# Reshaping a minibinder for a Mycoplasmopsis membrane protein

A lone tryptophan sits among the helices and loops of this site on an integral membrane protein from Mycoplasmopsis. The starting minibinder has 65 residues and three helices. Every structure and outcome here is a computed prediction, with no affinity measurement behind it.

Target sequence: MITKVNNNSSSAVKNRWKFRYSSSNTTYLMANLSIYLAWFILSATVPNIGYLNLGYTQITYLAALTVIATFHLGFVGNISVGLFFGLSSWFAAYIYGIPKYQYFDLSVIPRVEVALGVYVLFWVFNVFKKPAVWKLALLGVLSTMLNHYFVFFAQYLHELIRPGDLGKNGVPPIAVWLFVRLFNIISEPILGGMLLFAMYPALIALREQFKSVKKLYY

Starting binder: DDDFDDDDEEFLDALFKDLGVEDPDPFMRDLLRRAYQAYFKYHRERGEDPSMEDAKDFILDALRQ

Predicted starting complex, target first:
């Protein structure tokens, strides 16, 4: 006896074009988005999950998850994980009492911008049609660099619009920021690139599972 | 433009103590020294006279996240 989670025995043949809208496709999407969400929640609430504490600073690979989600689930994965990243960072700022990052424009908007930048880069490098390990590794590098850039730029823009709002420790001068963040600016792209390089075989396999639904979400 | 001096090293010792880092990597120590020097250069060029505590608070805040 064939045991199926969804009732597709009668619809599979006659609804080939509607196959992409089946409850199994939506269930696959929601289940995987929930896994990404759970990972960001864990990263915001549990030390050394997504933010690896080195004592003097924390390093993170979380921006590279936007690349993973984009390759895995297309645009829906891209924008959803960008939002998860931003909201979890915003939530973490309340948990850890960091007033600067309790601002929506400093925590959420930059991370959504990272995701959108990653999506643009998928088009630039033709990653959807011609995937390659070096492309995903490069995007792992670039996603973390975009995260540094967009978060810094958001601070500058906030101070430009509302001078003094962030207080004495507002936007760092670029030279100070560069020296303080240099280890992160170098190590995080390496970590992101290595993550995507290591995960490439698994991502190809996951892409085959989502193959029929990709035309729905890209 | 300032040469680092004994005050710079006292600052760095205090900073790493606040961070809980017992034996900081010389590379990281040099980066934070340069950040400290850049902080004072920036503010002094603007006619400001920030305290050592102001610089420490700023750098600690910039290191978090």
């Amino acid at each position: 006896m064939i045991t199926k989670v969804n009732n597709n025995s009668s619809s599979a043949v006659k609804n080939r074009w509607k196959f992409r809208y089946s409850s199994s496709n939506t269930t696959y999407l929601m289940a995987n988005l929930s896994i990404y969400l759970a990972w960001f929640i864990l990263s915001a609430t549990v030390p050394n999950i997504g933010y690896l504490n080195l004592g003097y600073t924390q390093i993170t690979y979380l921006a590279a998850l936007t690349v993973i989600a984009t390759f895995h689930l297309g645009f829906v994965g891209n924008i959803s994980v960008g939002l998860f990243f931003g909201l979890s960072s915003w939530f973490a700022a309340y948990i850890y009492g960091i007033p600067k990052y309790q601002y929506f424009d400093l925590s959420v908007i930059p991370r959504v911008e990272v995701a959108l930048g990653v999506y643009v880069l998928f088009w630039v490098f033709n990653v959807f049609k011609k995937p390659a390990v070096w492309k995903l590794a490069l995007l792992g590098v670039l996603s973390t660099m975009l995260n540094h850039y967009f978060v810094f730029f958001a601070q500058y823009l906030h101070e430009l619009i509302r001078p003094g709002d962030l207080g004495k420790n507002g936007v760092p001068p670029i030279a100070v920021w560069l020296f303080v963040r240099l280890f992160n600016i170098i190590s995080e792209p390496i970590l992101g690139g290595m993550l995507l390089f290591a995960m490439y075989p698994a991502l190809i396999a996951l892409r085959e599972q989502f193959k029929s639904v990709k035309k729905l979400y890209y | 433009d300032d040469d680092f001096d004994d005050d710079d090293e006292e600052f760095l010792d205090a900073l790493f103590k606040d961070l809980g880092v017992e034996d900081p990597d010389p590379f990281m120590r040099d980066l934070l020294r340069r950040a400290y020097q850049a902080y004072f250069k920036y503010h002094r060029e603007r006619g400001e006279d920030p305290s050592m505590e102001d610089a420490k608070d700023f750098i600690l805040d910039a290191l978090r996240q």

Each mutant is made from the running best and compared with it, beginning with the starting binder. Residues belong to the binder unless marked as the target's.

## 1. M28Y+Y42F+A62V

What does M28Y+Y42F+A62V do?

It is predicted to be tolerated, without gain, and is not kept. In helix 3, Val62 adds target Pro172 and Trp177 to alanine's contacts. In helix 2, Tyr28 loses target Phe183, while Phe42 retains target Pro173. Gain and loss may cancel.

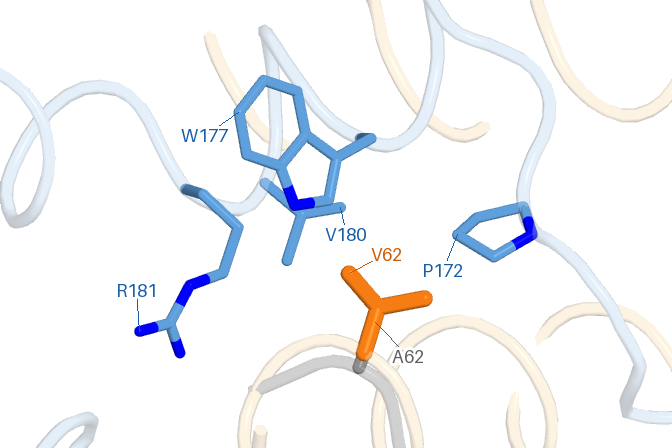
A62V is shown with the old side chain gray, the new one orange, and target Pro172, Trp177, Val180 and Arg181 blue. Dashes in these pictures mark polar contacts in a single prediction; the text follows the consensus of the predictions, so the two can differ.

## 2. L31F+Y42E+A62F

How does L31F+Y42E+A62F fare?

The modelled interface deteriorates sharply, leaving no reliable pose. Leu31, Tyr42 and Ala62 originally meet target Leu182, Pro173 and Val180, respectively. Phenylalanines may crowd this surface, and glutamate probably suits proline less than a ring does.

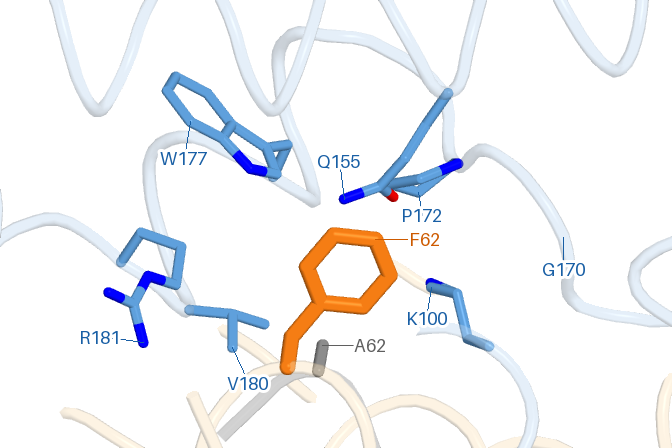
A62F with target Pro172, Trp177, Val180 and Arg181.

## 3. L31V+L32T+R34P+R64L

What follows from L31V+L32T+R34P+R64L?

This is a poorer predicted binder, and its placement is uncertain. Leu31, Leu32 and Arg34 normally cover target Leu182, Val180 and Phe179, while Arg64 grazes target Tyr101. Shorter side chains may sacrifice packing, and proline may distort helix 2.

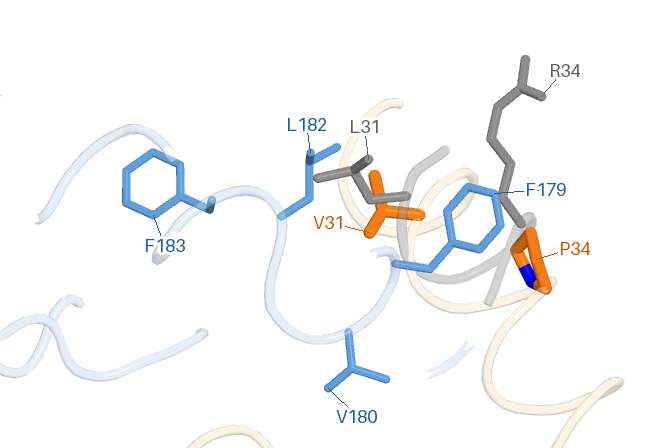
L31V and R34P with target Phe179, Val180, Leu182 and Phe183.

## 4. M28K+Y39R+D61S

How does M28K+Y39R+D61S compare?

It is predicted to be severely damaging, with no dependable pose. Serine cannot reproduce Asp61's salt bridge to target Lys100. The new positive charges may also suit their surroundings poorly, since Met28 lies against target Tyr56 and Phe183, and Tyr39 near target Val176.

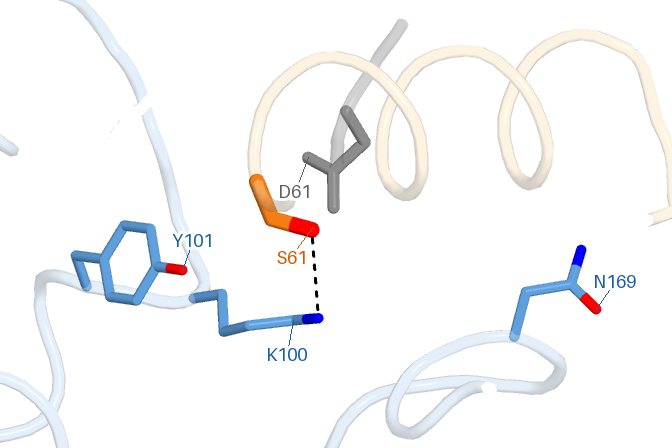
D61S with target Lys100, Tyr101 and Asn169.

## 5. V21D+R34Q+Y39K

What happens with V21D+R34Q+Y39K?

A much poorer predicted binder results, with no settled position. Loop residue Val21 normally rests on target Gly55 and Tyr56, where burying aspartate could be costly. The helix 2 replacements, near target Phe179 and Val176, may contribute.

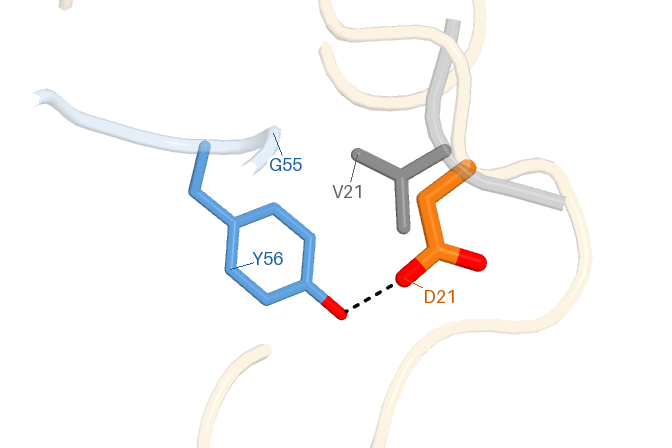
V21D with target Gly55 and Tyr56.

## 6. F27L+A35L

What do two leucines in helix 2, F27L+A35L, bring?

The modelled interface deteriorates greatly, and docking becomes uncertain. Phe27 only brushes target Leu182, while Ala35 lightly touches target Val176, Phe179 and Val180. That alanine may have less spare room than its light contact suggests.

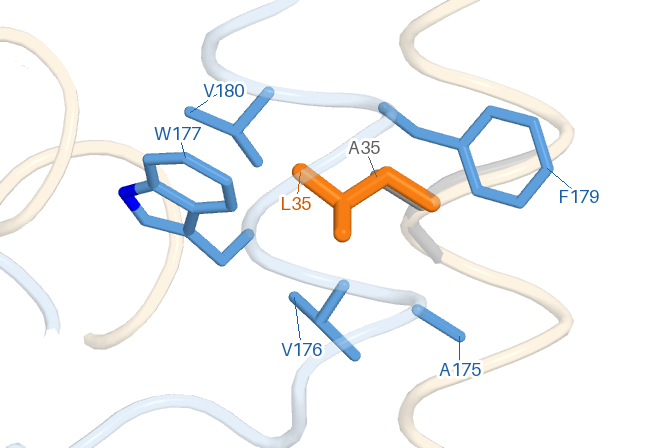
A35L, laid onto the earlier pose, with target Val176, Phe179 and Val180.

## 7. R34G+F58S+L63Q

Where does R34G+F58S+L63Q lead?

The modelled interface improves greatly, and this mutant becomes the running best. In helix 3, Gln63 keeps leucine's contacts with target Val180 and Arg181 and adds hydrogen bonds to target Thr57 and the Tyr56 backbone. Ser58 gives up phenylalanine's broad packing, retaining only target Asn169, which gains hydrogen bonds from binder Tyr39 and Asp54. Gly34 nearly releases target Phe179. Less bulk may let polar partners meet, though no replacement is tested alone.

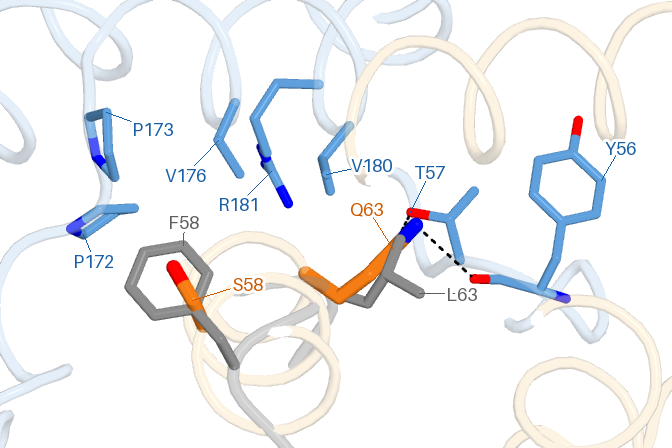
L63Q and F58S with target Tyr56, Thr57, Pro172, Val176 and Arg181.

## 8. L31I+A35E+Y42F

How does helix 2 take L31I+A35E+Y42F?

The combination is predicted to be highly damaging and yields no trustworthy pose. Glu35 would put charge beside hydrophobic target Val176, Phe179 and Val180, while Ile31 may disturb packing on target Phe179 and Leu182. Y42F, tolerated in mutant 1, is less suspect.

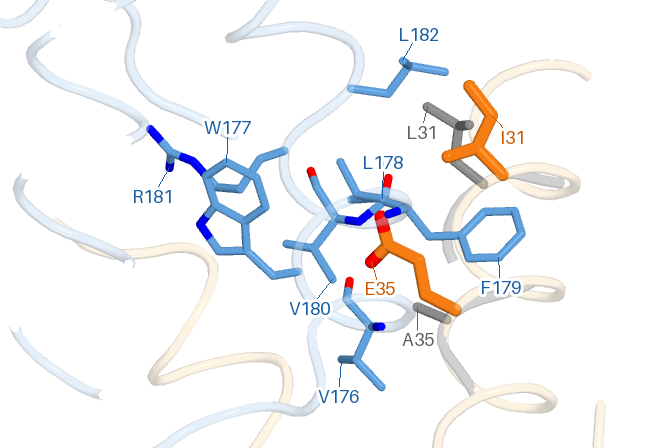
A35E and L31I, laid onto the earlier pose, with target Val176, Phe179, Val180 and Leu182.

## 9. M28F+A35T+Q65M

What comes of M28F+A35T+Q65M?

It is a far poorer predicted binder. Phe28 spreads from target Tyr56 to target Leu54 and Phe183, and Thr35 presses on target Val180. However, terminal Met65 loses glutamine's hydrogen bonds to target Trp177 and the His148 backbone, which extra packing may not repay.

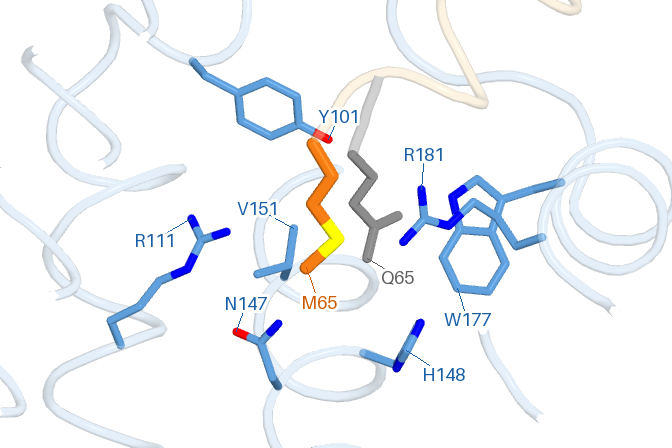
Q65M with target His148, Val151, Trp177 and Arg181.

## 10. A35K+Y42E+S58V+I59V

What is the effect of A35K+Y42E+S58V+I59V?

The modelled interface deteriorates badly, with no clear docking arrangement. Charges at 35 and 42 would face nonpolar target residues, including Val176 and Pro173. The valines may also upset the contacts of Ser58 with target Asn169 and Ile59 with target Val180.

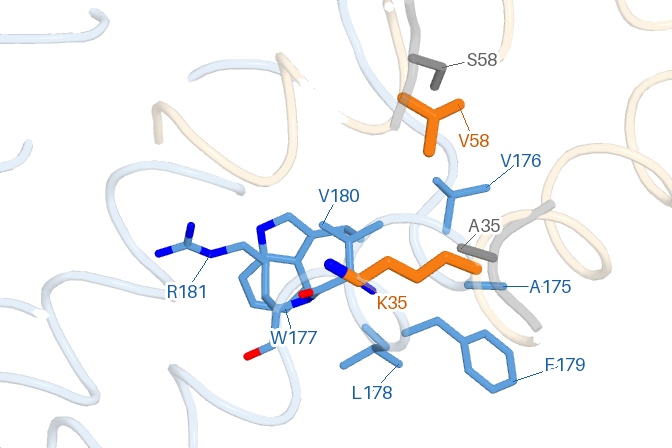
A35K and S58V, laid onto the earlier pose, with target Val176, Phe179 and Val180.

## 11. L31H+Q63I

How does the pair L31H+Q63I perform?

It is predicted to be damaging. Ile63 packs against target Tyr56 but cannot make glutamine's side-chain hydrogen bonds to that loop. His31 keeps target Leu182 but loses target Phe179, and Ile59 leaves target Val180. Any of these losses could matter.

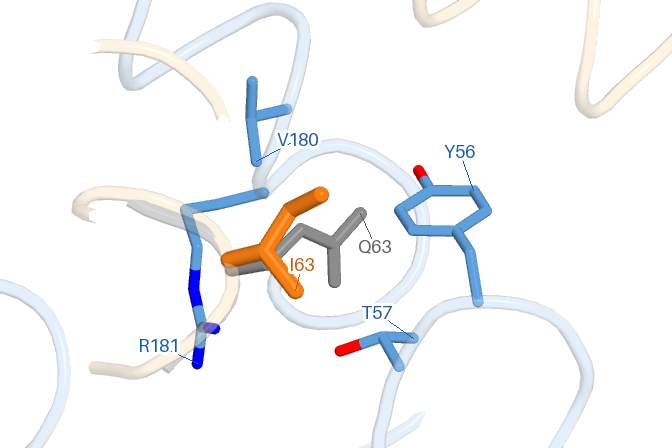
Q63I with target Tyr56, Thr57, Val180 and Arg181.

## 12. M28K+P50N+D54N+Q65R

What does M28K+P50N+D54N+Q65R change?

It gives a much poorer predicted binder that cannot be placed reliably. Asn54 lacks the charge for aspartate's salt bridge to target Lys168, Arg65 may disrupt bonding to target Trp177, and Lys28 brings charge toward target Tyr56. Loop residue Pro50 has no steady contact to lose.

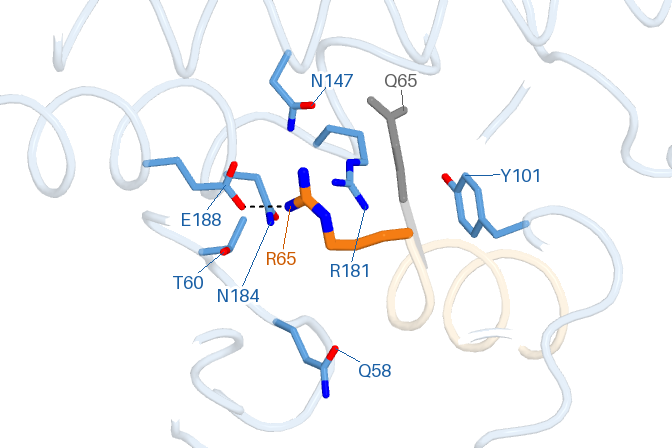
Q65R with target Tyr101, Asn147 and Arg181.

## 13. L32F+A62I

What do the larger side chains of L32F+A62I do?

They are predicted to be advantageous and join the running best. Ile62 keeps alanine's packing on target Pro172, Trp177 and Val180 and extends it to target Val176 and Arg181, plausibly filling a hollow. Phe32 meets target Val180 as leucine does. Gln63 trades its hydrogen bond to target Thr57 for packing. Neither replacement earns sole credit.

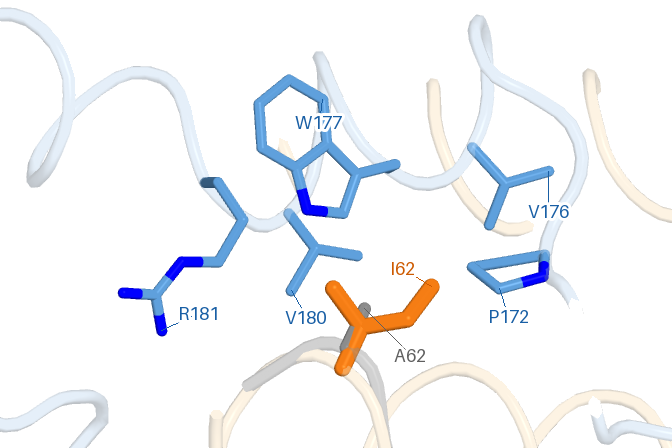
A62I with target Pro172, Val176, Trp177, Val180 and Arg181.

## 14. E10I+D25P+H43Y+R64Q

How does E10I+D25P+H43Y+R64Q turn out?

The modelled interface improves, and all four replacements carry forward. Loop residue Pro25 reaches target Tyr56, and Tyr43 in helix 2 reaches target Pro173, new pairings of proline with an aromatic ring that may explain the gain. Phe27 also picks up target Phe183. Gln64 retains target Ile98, while Ile10 makes no steady contact.

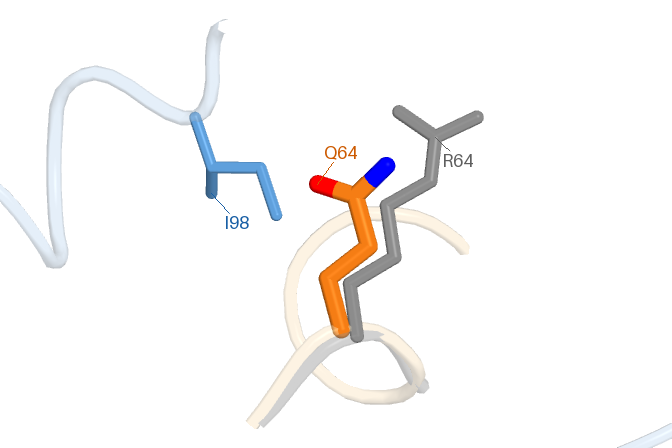
R64Q with target Ile98.

## 15. L31V+A35I+S58L

What results from L31V+A35I+S58L?

This mutant is a far poorer predicted binder. Ile35 packs against target Phe179 and Val180, and Leu58 adds target Pro172. Yet Val31 loses target Leu182, Pro25 leaves target Tyr56, and Phe27 and Met28 leave target Phe183. Added bulk may lever the start of helix 2 away.

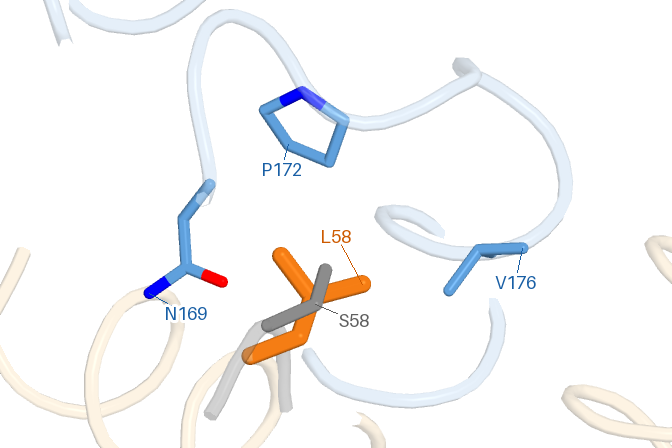
S58L with target Asn169, Pro172 and Val176.

## 16. F4D+D5A+F32R

Does F4D+D5A+F32R make a difference?

It is predicted to be tolerated, leaving the running best unchanged. Arg32 preserves packing on target Val180 and hydrogen-bonds to the backbones of target Tyr56 and Val180, perhaps offsetting the cost of burying charge. Positions 4 and 5, in helix 1, stay off the interface.

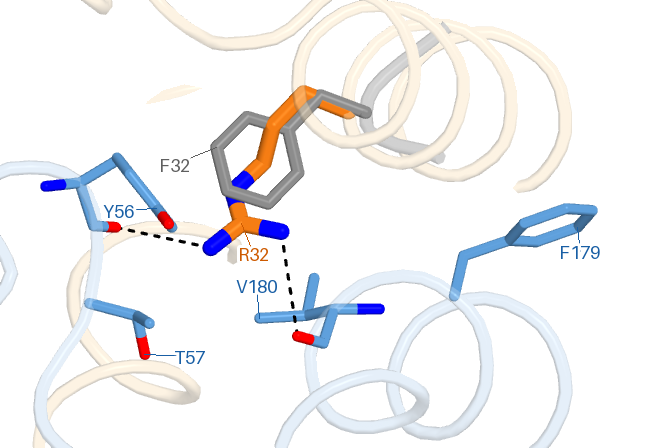
F32R with target Tyr56, Thr57, Phe179 and Val180.

## 17. A35I+Y42D+D54E

How does the binder respond to A35I+Y42D+D54E?

Its modelled interface deteriorates steeply, and no convincing pose emerges. Ile35 may crowd target Phe179 and Val180, Asp42 removes a ring from target Pro173, and the longer Glu54 may misalign the salt bridge to target Lys168.

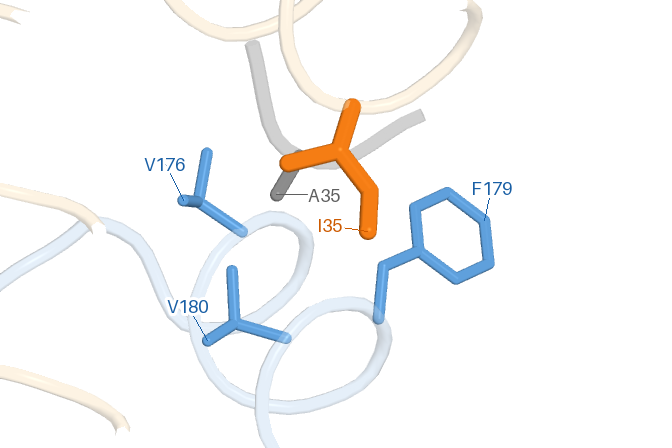
A35I with target Val176, Phe179 and Val180.

## 18. L19K+M28Y+G34F+D57Y

What about L19K+M28Y+G34F+D57Y?

Predicted binding is essentially unchanged, so the running best stands. Lys19, in helix 1, hydrogen-bonds to the target's Tyr56 backbone, Tyr28 bonds to target Thr57, and Phe34 covers target Phe179. Tyr57 has no steady partner. Losses elsewhere, including Gln63's bond to that same backbone, may balance these gains.

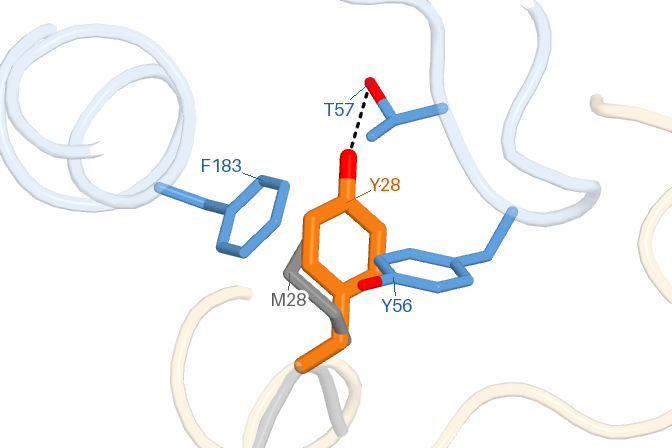
M28Y with target Tyr56, Thr57 and Phe183.

## What the target wants

The overall best is mutant 14, carrying E10I+D25P+L32F+R34G+H43Y+F58S+A62I+L63Q+R64Q. It is a far better predicted binder than the start, with a confidently modelled interface.

Final binder: DDDFDDDDEIFLDALFKDLGVEDPPPFMRDLFRGAYQAYFKYYRERGEDPSMEDAKDSILDIQQQ

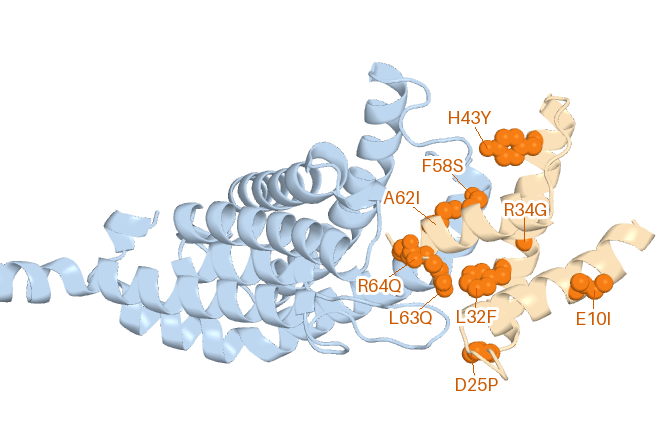
The final complex shows the target pale blue, the binder pale orange, and side chains that differ from the start as orange spheres.

Because replacements always come in groups, preferences at single positions are inferences. The predictions favor hydrophobic cover for the target helix around Trp177 and Val180, supplied by binder Phe27, Met28, Leu31, Phe32, Ala38, Ile59 and Ile62. A medium, branched side chain appears to suit position 62. Rings at 42 and 43 suit target Pro173, while Val21 and Pro25 cover target Tyr56.

Around this core, the predictions favor polar partners: Gln63 for the target's Tyr56 backbone, Gln65 for target Trp177, Tyr39 and a small Ser58 for target Asn169, and aspartates at 54 and 61 for target Lys168 and Lys100.

They also favor keeping Ala35 and Leu31, since every mutant altering either fares worse, and avoiding acids at 42 and lysine at 28. Added contacts are not expected to help when they displace those already holding the interface together.